The target was a SnoaL-like domain-containing protein from Cercospora.

Target sequence: MSDQESSERLANMKKTLQALVHAYNEWNYEATKATQAEDFTFETRPLSMGREPLNGEQFKDLFINFLAPSFKDFKIEAESIIHDPESLQSVLHGFFNILTPKDHPVRLEVVMLFKFNETGEKFVKVQEFFDSKVYLESTKAMQAAAKGEE

Starting minibinder sequence: EASRVIRAVLKLYGLDPSEETAERVVAAFREAGGDLDDDELFERVVIFLSRPEREAARRAYRRAR

Modelled complex:
Amino acid sequence: MSDQESSERLANMKKTLQALVHAYNEWNYEATKATQAEDFTFETRPLSMGREPLNGEQFKDLFINFLAPSFKDFKIEAESIIHDPESLQSVLHGFFNILTPKDHPVRLEVVMLFKFNETGEKFVKVQEFFDSKVYLESTKAMQAAAKGEE
Amino acid sequence: EASRVIRAVLKLYGLDPSEETAERVVAAFREAGGDLDDDELFERVVIFLSRPEREAARRAYRRAR
């Protein structure tokens, strides 16, 4: 890959990631979709949580129909961003800062991994690693409650 | 049913798992999807659960039908 190709990929990757962050901060699905390739997939990680990969239509359901009515405000706070144009990948480490409808603040530490198409203009895959402690504590609480539901 | 699934998923995200919030989610799916029946709504939300919860939810849903 030429130095010119690598530089163009990098510029595109930065622009695409900035567009996604802006779209998430507005909770704007059309702006989010504009960053996605046709074969886009979305994954919630770690794998041990057993969540299935989502295609673009399932992600739309999550974004618009599930998450949007579940909060008043959503902001990405980026701690660091790394771009690697050689592998067409980027990493964002940071936090999702969420305000629930009852004005309860939720702060989720995340690592987002991005894979781009060949030009760096669209995401082929987005993976969001969440703090799995919430999952483990939720599973224990649900198992305890299930005793009373029997 | 789909409301119970939605509340479980909200809890996994650390969000408000209240009945009120779950009803807002149901309304959003039905407005976007038009005429979604209960089976269709369930299948569209159950995929957001973790695997053991998804399997349990499918068993409970089949028993309730």

All structures and binding effects described here came from computation rather than measurement.

## Trial 1: Positions 40 and 54

With glutamate 40 changed to arginine and arginine 54 to lysine, the binder was predicted to bind far more loosely than the starting design, the first incumbent. Its Glu40 had made no stable contact, whereas Arg54, in helix 4, had formed a salt bridge with target Glu52. The variant could not be placed reliably on the target, and neither the charge reversal nor the shorter lysine could be singled out.

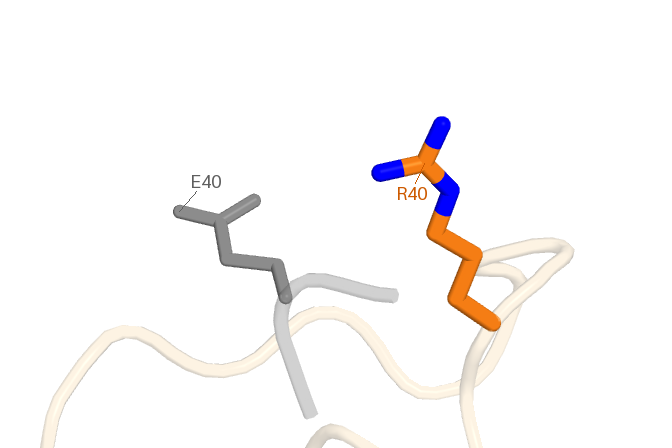
Glutamate 40 to arginine, overlaid on the earlier pose with no target residue near enough to draw; close-ups show old side chains in gray, new ones in orange and target residues in blue. Only one of the repeated predictions is pictured each time, with dashes for its possible hydrogen bonds; the text goes by what most predictions agree on, which may be fewer bonds.

## Trial 2: Positions 8 and 25

Changing alanine 8 to proline and valine 25 to alanine made for a binder predicted to be about equal to the incumbent, which was retained. Pro8 lost the contact with target Met142, and Ala25 only grazed target Phe66 and Pro69, where valine had packed. The binder shifted, and new contacts, including its Lys11 against target Gln143, may have offset the losses.

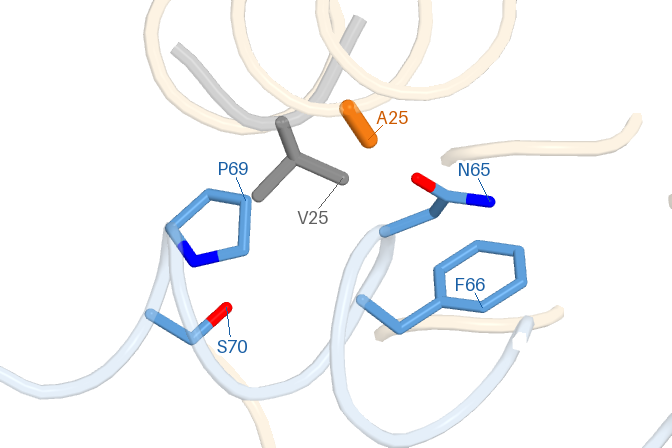
Valine 25 to alanine, with target Asn65, Phe66, Pro69 and Ser70.

## Trial 3: Positions 25 and 44

The predicted effect of changing valine 25 to histidine and arginine 44 to asparagine was strongly unfavorable, and no credible pose emerged. Histidine put a larger, polar ring where valine, in helix 2, had met target Phe66 and Pro69. Neutral asparagine could not reproduce the salt bridge from helix 3 to target Asp61. Either change might have been responsible.

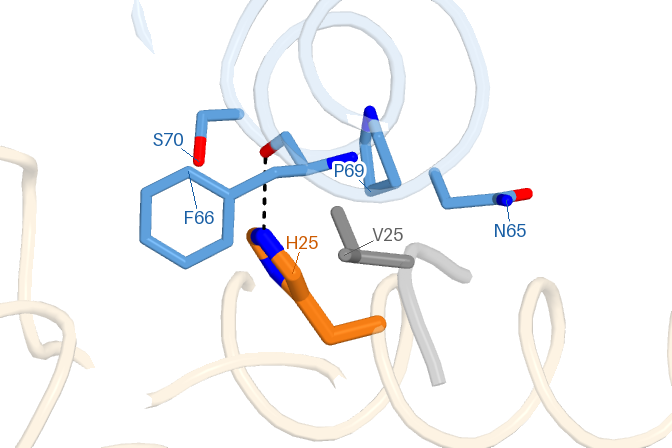
Valine 25 to histidine, with target Asn65, Phe66, Pro69 and Ser70.

## Trial 4: Positions 21 and 48

After threonine 21 was changed to lysine and phenylalanine 48 to proline, modelled binding was far worse than the incumbent's, with no dependable pose. The binder's Thr21 had rested on target Ser70. Its Phe48 had packed against target Leu54, Asp61, Leu62 and Phe66, with a backbone hydrogen bond to target Arg51. Proline removed that ring and may have distorted helix 3, although lysine could also have contributed.

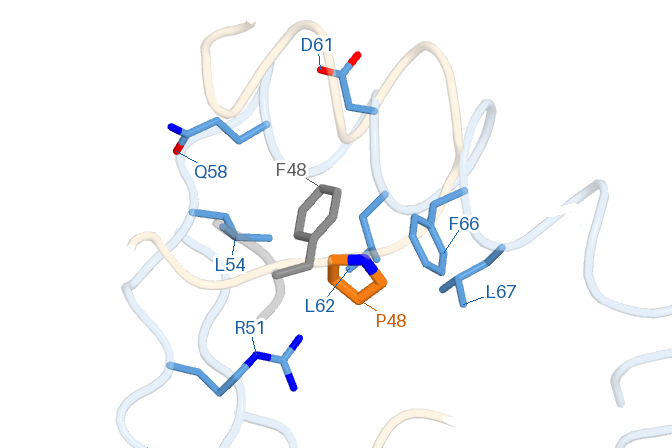
Phenylalanine 48 to proline, overlaid on the earlier pose, with target Leu54, Asp61, Leu62 and Phe66.

## Trial 5: Position 48

When phenylalanine 48 alone was changed to tyrosine, the predicted interaction suffered. Tyrosine still packed against target Leu54, Leu62 and Phe66 and hydrogen-bonded to the backbone of target Gln58, but the contacts with target Asp61 and Arg51 disappeared. The binder also shifted, separating its Asp16 from target Lys102. Accommodating the hydroxyl apparently cost more than the new bond returned.

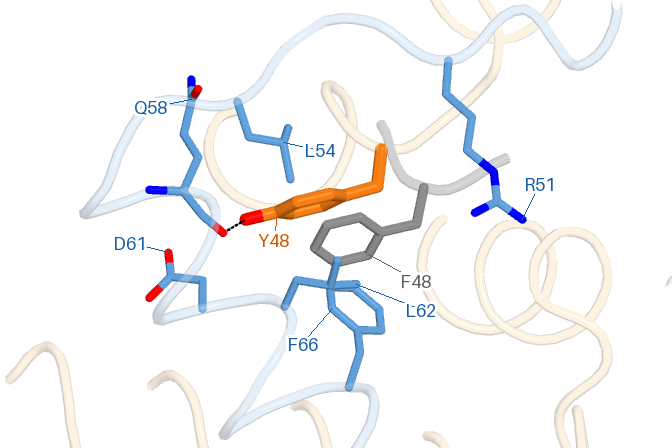
Phenylalanine 48 to tyrosine, with target Leu54, Gln58, Leu62 and Phe66.

## Trial 6: Positions 48 and 51

The outcome of changing phenylalanine 48 to asparagine and the binder's arginine 51 to leucine was a large predicted loss, leaving the pose unresolved. Arginine had only brushed target Gly50, while phenylalanine had covered a largely hydrophobic patch. A small polar amide seemed poorly suited to that patch, but its effect was not isolated.

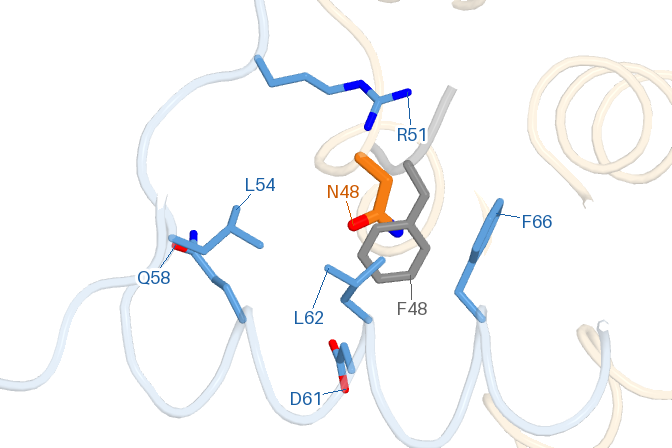
Phenylalanine 48 to asparagine, with target Leu54, Asp61, Leu62 and Phe66.

## Trial 7: Position 12

With leucine 12 changed to asparagine, the binder was predicted to bind much as before, and the incumbent stood. Packing from helix 1 against target Tyr135 gave way to backbone hydrogen bonds with target Arg51 and Tyr135. In the shifted pose, the binder's Tyr13 gained contact with target Leu62, while Leu15, Asp16 and Thr21 lost their target partners. These exchanges appeared to balance.

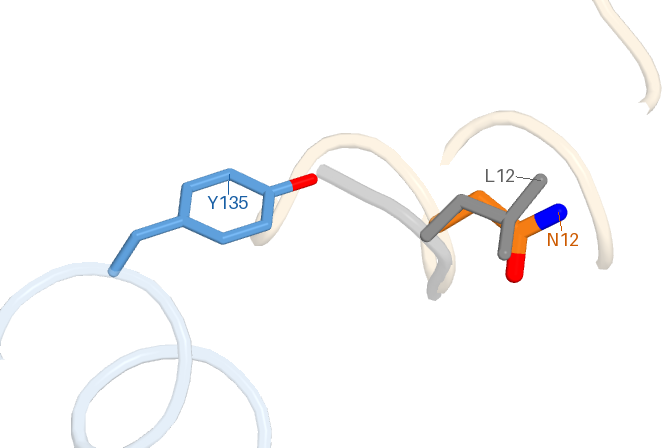
Leucine 12 to asparagine beside target Tyr135, with the old binder overlaid on the new pose.

## Trial 8: Positions 14 and 51

Changing glycine 14 to tyrosine and the binder's arginine 51 to glutamine made for a worse predicted binder. Gly14, in the loop after helix 1, had lain lightly against target Val106 and Val134. Tyrosine instead packed on target Arg51, Leu62 and Phe66 in a different pose, while glutamine remained peripheral. The ring may have displaced the original arrangement, though the two changes were not separated.

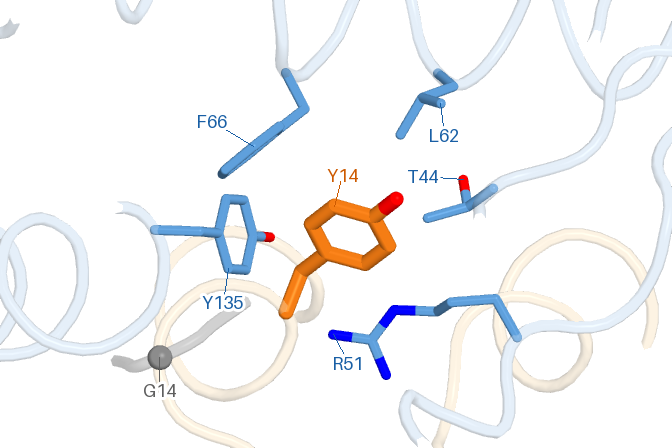
Glycine 14 to tyrosine near target Arg51, Leu62 and Phe66, with the old binder overlaid on the new pose.

## Trial 9: Position 12

The predicted effect of changing leucine 12 to isoleucine was favorable, and this variant became the incumbent. Isoleucine kept the packing against target Tyr135 and also reached target Phe130. Since the two side chains are hydrophobic isomers, the gain probably reflected shape, with branching nearer the backbone suiting these aromatic neighbors.

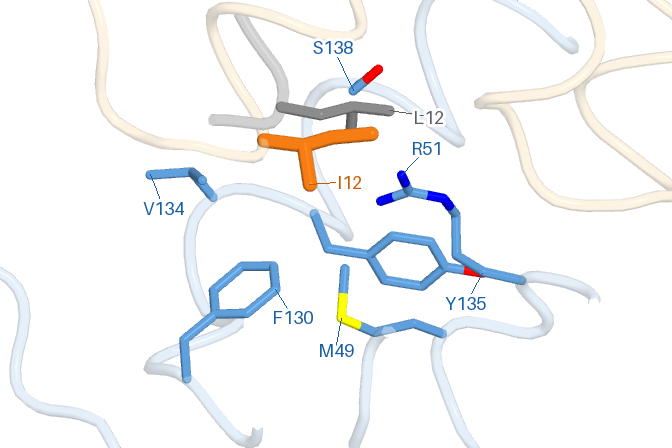
Leucine 12 to isoleucine, with target Phe130, Val134 and Tyr135.

## Trial 10: Positions 2 and 50

After alanine 2 was changed to serine and serine 50 to proline, modelled binding was better than the incumbent's, and both changes were carried forward alongside Ile12. Position 2 had no lasting contact in either form. Ser50 had packed on target Gly50, whereas proline only skimmed target Met49, Gly50 and Arg51, and the binder's Glu53 lost a hydrogen bond to target Thr139. These contacts did not explain the gain. Proline may have stiffened the loop before helix 4, but neither change was tested alone.

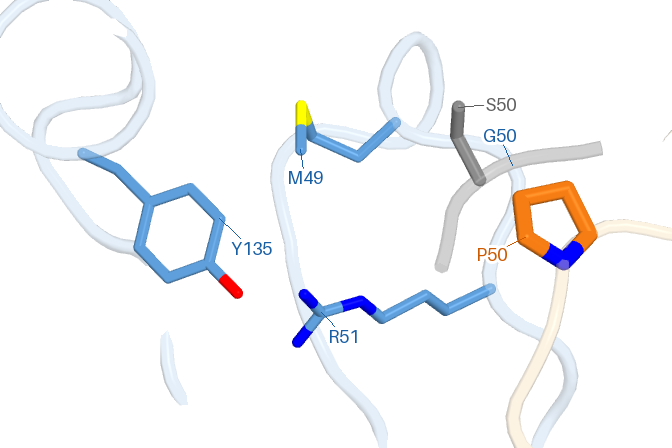
Serine 50 to proline, with target Met49, Gly50, Arg51 and Tyr135.

## Trial 11: Positions 13 and 15

When tyrosine 13 was changed to phenylalanine and leucine 15 to proline, the predicted interaction suffered severely, and no trustworthy pose was found. In the incumbent, Tyr13 had hydrogen-bonded to target Arg51 and packed against target Leu62 and Leu67, while Leu15 had just reached target Leu67 and Ser70. Losing the hydroxyl, constraining the loop with proline, or both could have accounted for the result.

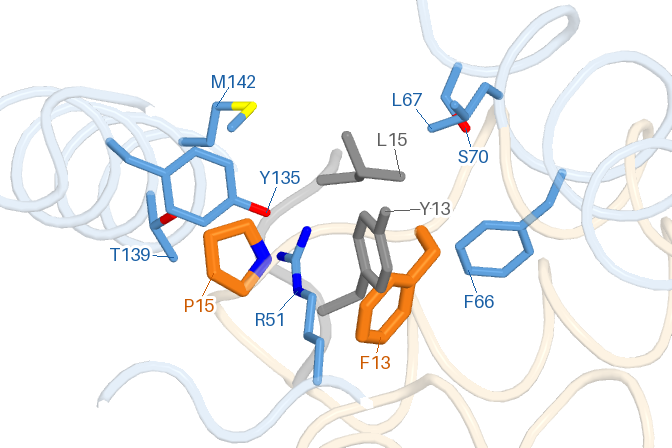
Tyrosine 13 to phenylalanine and leucine 15 to proline, overlaid on the earlier pose, with target Arg51, Leu67 and Ser70.

## Trial 12: Position 16

The outcome of changing aspartate 16 to glutamine was a large predicted loss. This loop residue exchanged a salt bridge with target Lys102 for a hydrogen bond to target Ser70, and the binder's Pro17 gained contact with target Ala146. The neutral amide seemed a poor substitute for a charge pair that may have anchored the loop.

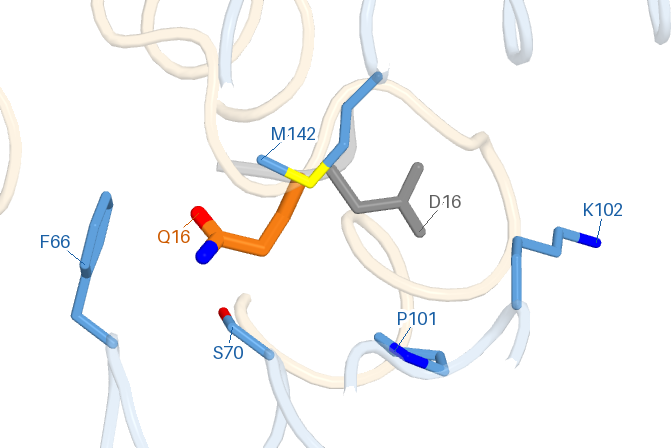
Aspartate 16 to glutamine, with target Ser70, Pro101 and Lys102.

## Trial 13: Position 29

With phenylalanine 29 changed to methionine, the binder was expected to bind far more loosely. The ring, in helix 2, had packed against target Asp61, Asn65 and Phe66, of which methionine kept only Asn65. The pose shifted, and the binder's Tyr13 lost its hydrogen bond to target Arg51. A flexible hydrophobic chain apparently could not replace a broad, rigid ring against this target helix.

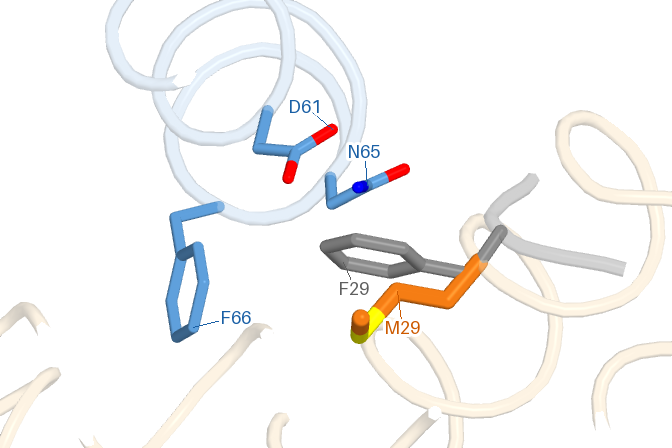
Phenylalanine 29 to methionine, with target Asp61, Asn65 and Phe66.

## Trial 14: Positions 15 and 32

Changing leucine 15 to valine and alanine 32 to leucine made for a much worse predicted binder. Valine packed on target Ser70, which Leu15 had only grazed. At position 32, a marginal contact with target Asn65 gave way to packing on target Ile64, and the binder's Pro17 met target Met142. The added contacts did not account for the loss, which could not be assigned to either change.

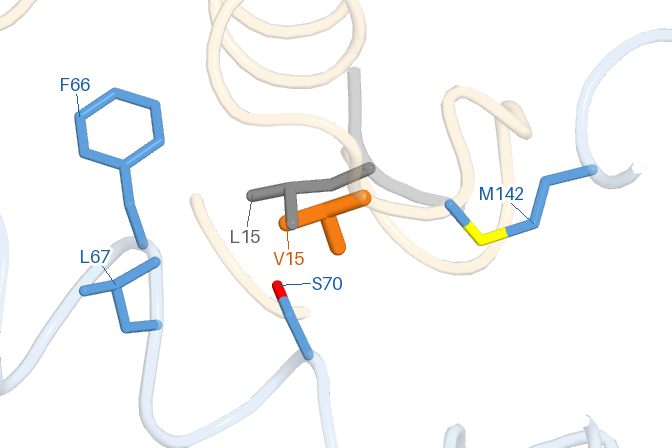
Leucine 15 to valine, with target Phe66, Leu67, Ser70 and Met142.

## Trial 15: Position 15

The predicted effect of changing leucine 15 to phenylalanine was strongly unfavorable. In place of light contact with target Leu67 and Ser70, the ring packed against target Ile98, Val106, Leu108 and Tyr135, and the binder's Pro17 again reached target Met142. This seemingly well-matched hydrophobic packing left the result unexplained, although strain in the binder's loop was one possibility.

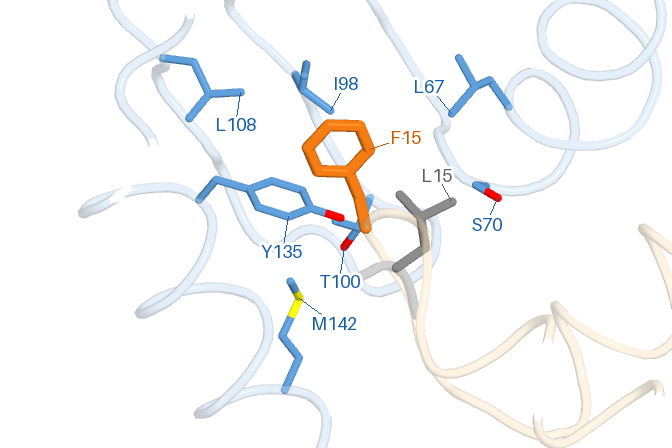
Leucine 15 to phenylalanine, with target Leu67, Ile98, Leu108 and Tyr135.

## Trial 16: Position 10

After leucine 10 was changed to isoleucine, modelled binding was far worse than the incumbent's, and the binder had no well-defined pose. Leu10 had packed from helix 1 onto target Phe66. The same substitution had helped at position 12, suggesting that here the altered branching fitted poorly against the target or within the binder itself.

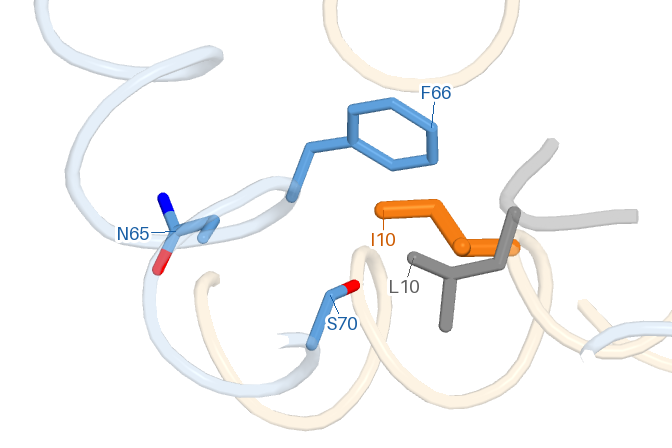
Leucine 10 to isoleucine, with target Asn65, Phe66 and Ser70.

## Trial 17: Position 48

When phenylalanine 48 was changed to isoleucine, the predicted interaction suffered greatly. Isoleucine retained target Leu62 and Phe66 but lost target Leu54 and Asp61, and a new contact between the binder's Pro17 and target Ala146 did not compensate. Together with the tyrosine result, this suggested that the site needed both the reach of a ring and a nonpolar tip.

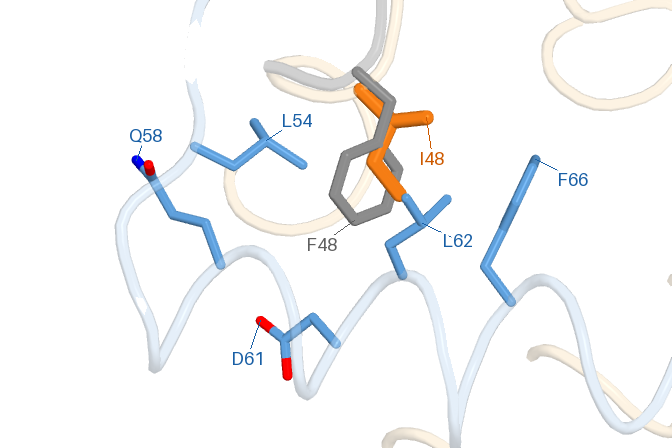
Phenylalanine 48 to isoleucine, with target Leu54, Asp61, Leu62 and Phe66.

## The final design and the target's preferences

The best design was that of trial 10, carrying Ser2, Ile12 and Pro50. It was predicted to bind far better than the starting design, and its interface was modelled with confidence.

Final sequence: ESSRVIRAVLKIYGLDPSEETAERVVAAFREAGGDLDDDELFERVVIFLPRPEREAARRAYRRAR

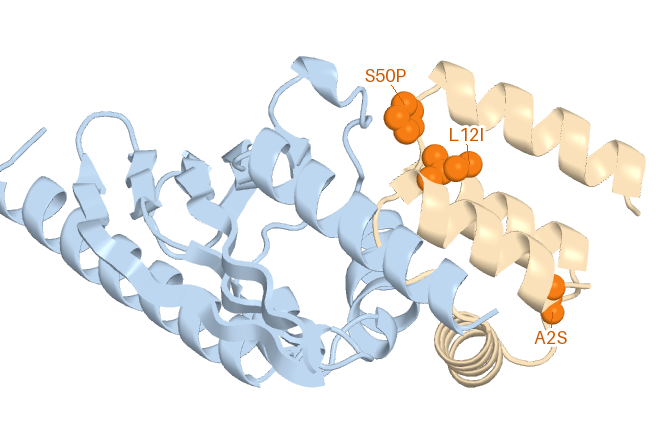
The final complex, with the target in pale blue, the binder in pale orange and the side chains that differ from the start as orange spheres.

The predictions favored a hydrophobic surface centered on target Phe66, supplied by the binder's Val9, Leu10, Val25, Phe29 and Phe48, with Tyr13 covering target Leu62 and Leu67. Shape mattered: phenylalanine was preferred at positions 29 and 48, and leucine at 10 and 15. Isoleucine was preferred at position 12, although its packing was not among the final model's principal contacts. Proline at 50 was favored only as tested, together with Ser2.

Around this center, the favored design paired its Asp16 with target Lys102, its Arg44 with target Asp61 and its Arg51 with target Glu52. Its Tyr13 hydrogen-bonded to target Arg51, and its Arg24 to the backbone of target Pro69. Of these polar residues, only Asp16 was changed alone, with a result that favored keeping its negative charge.

The predictions argued against neutralizing position 16, replacing the ring at 29 or 48 with a nonaromatic chain, adding a hydroxyl at 48 or enlarging position 15. They also cautioned against judging a change by added contacts, since several variants touched more of the target yet were predicted to bind less well.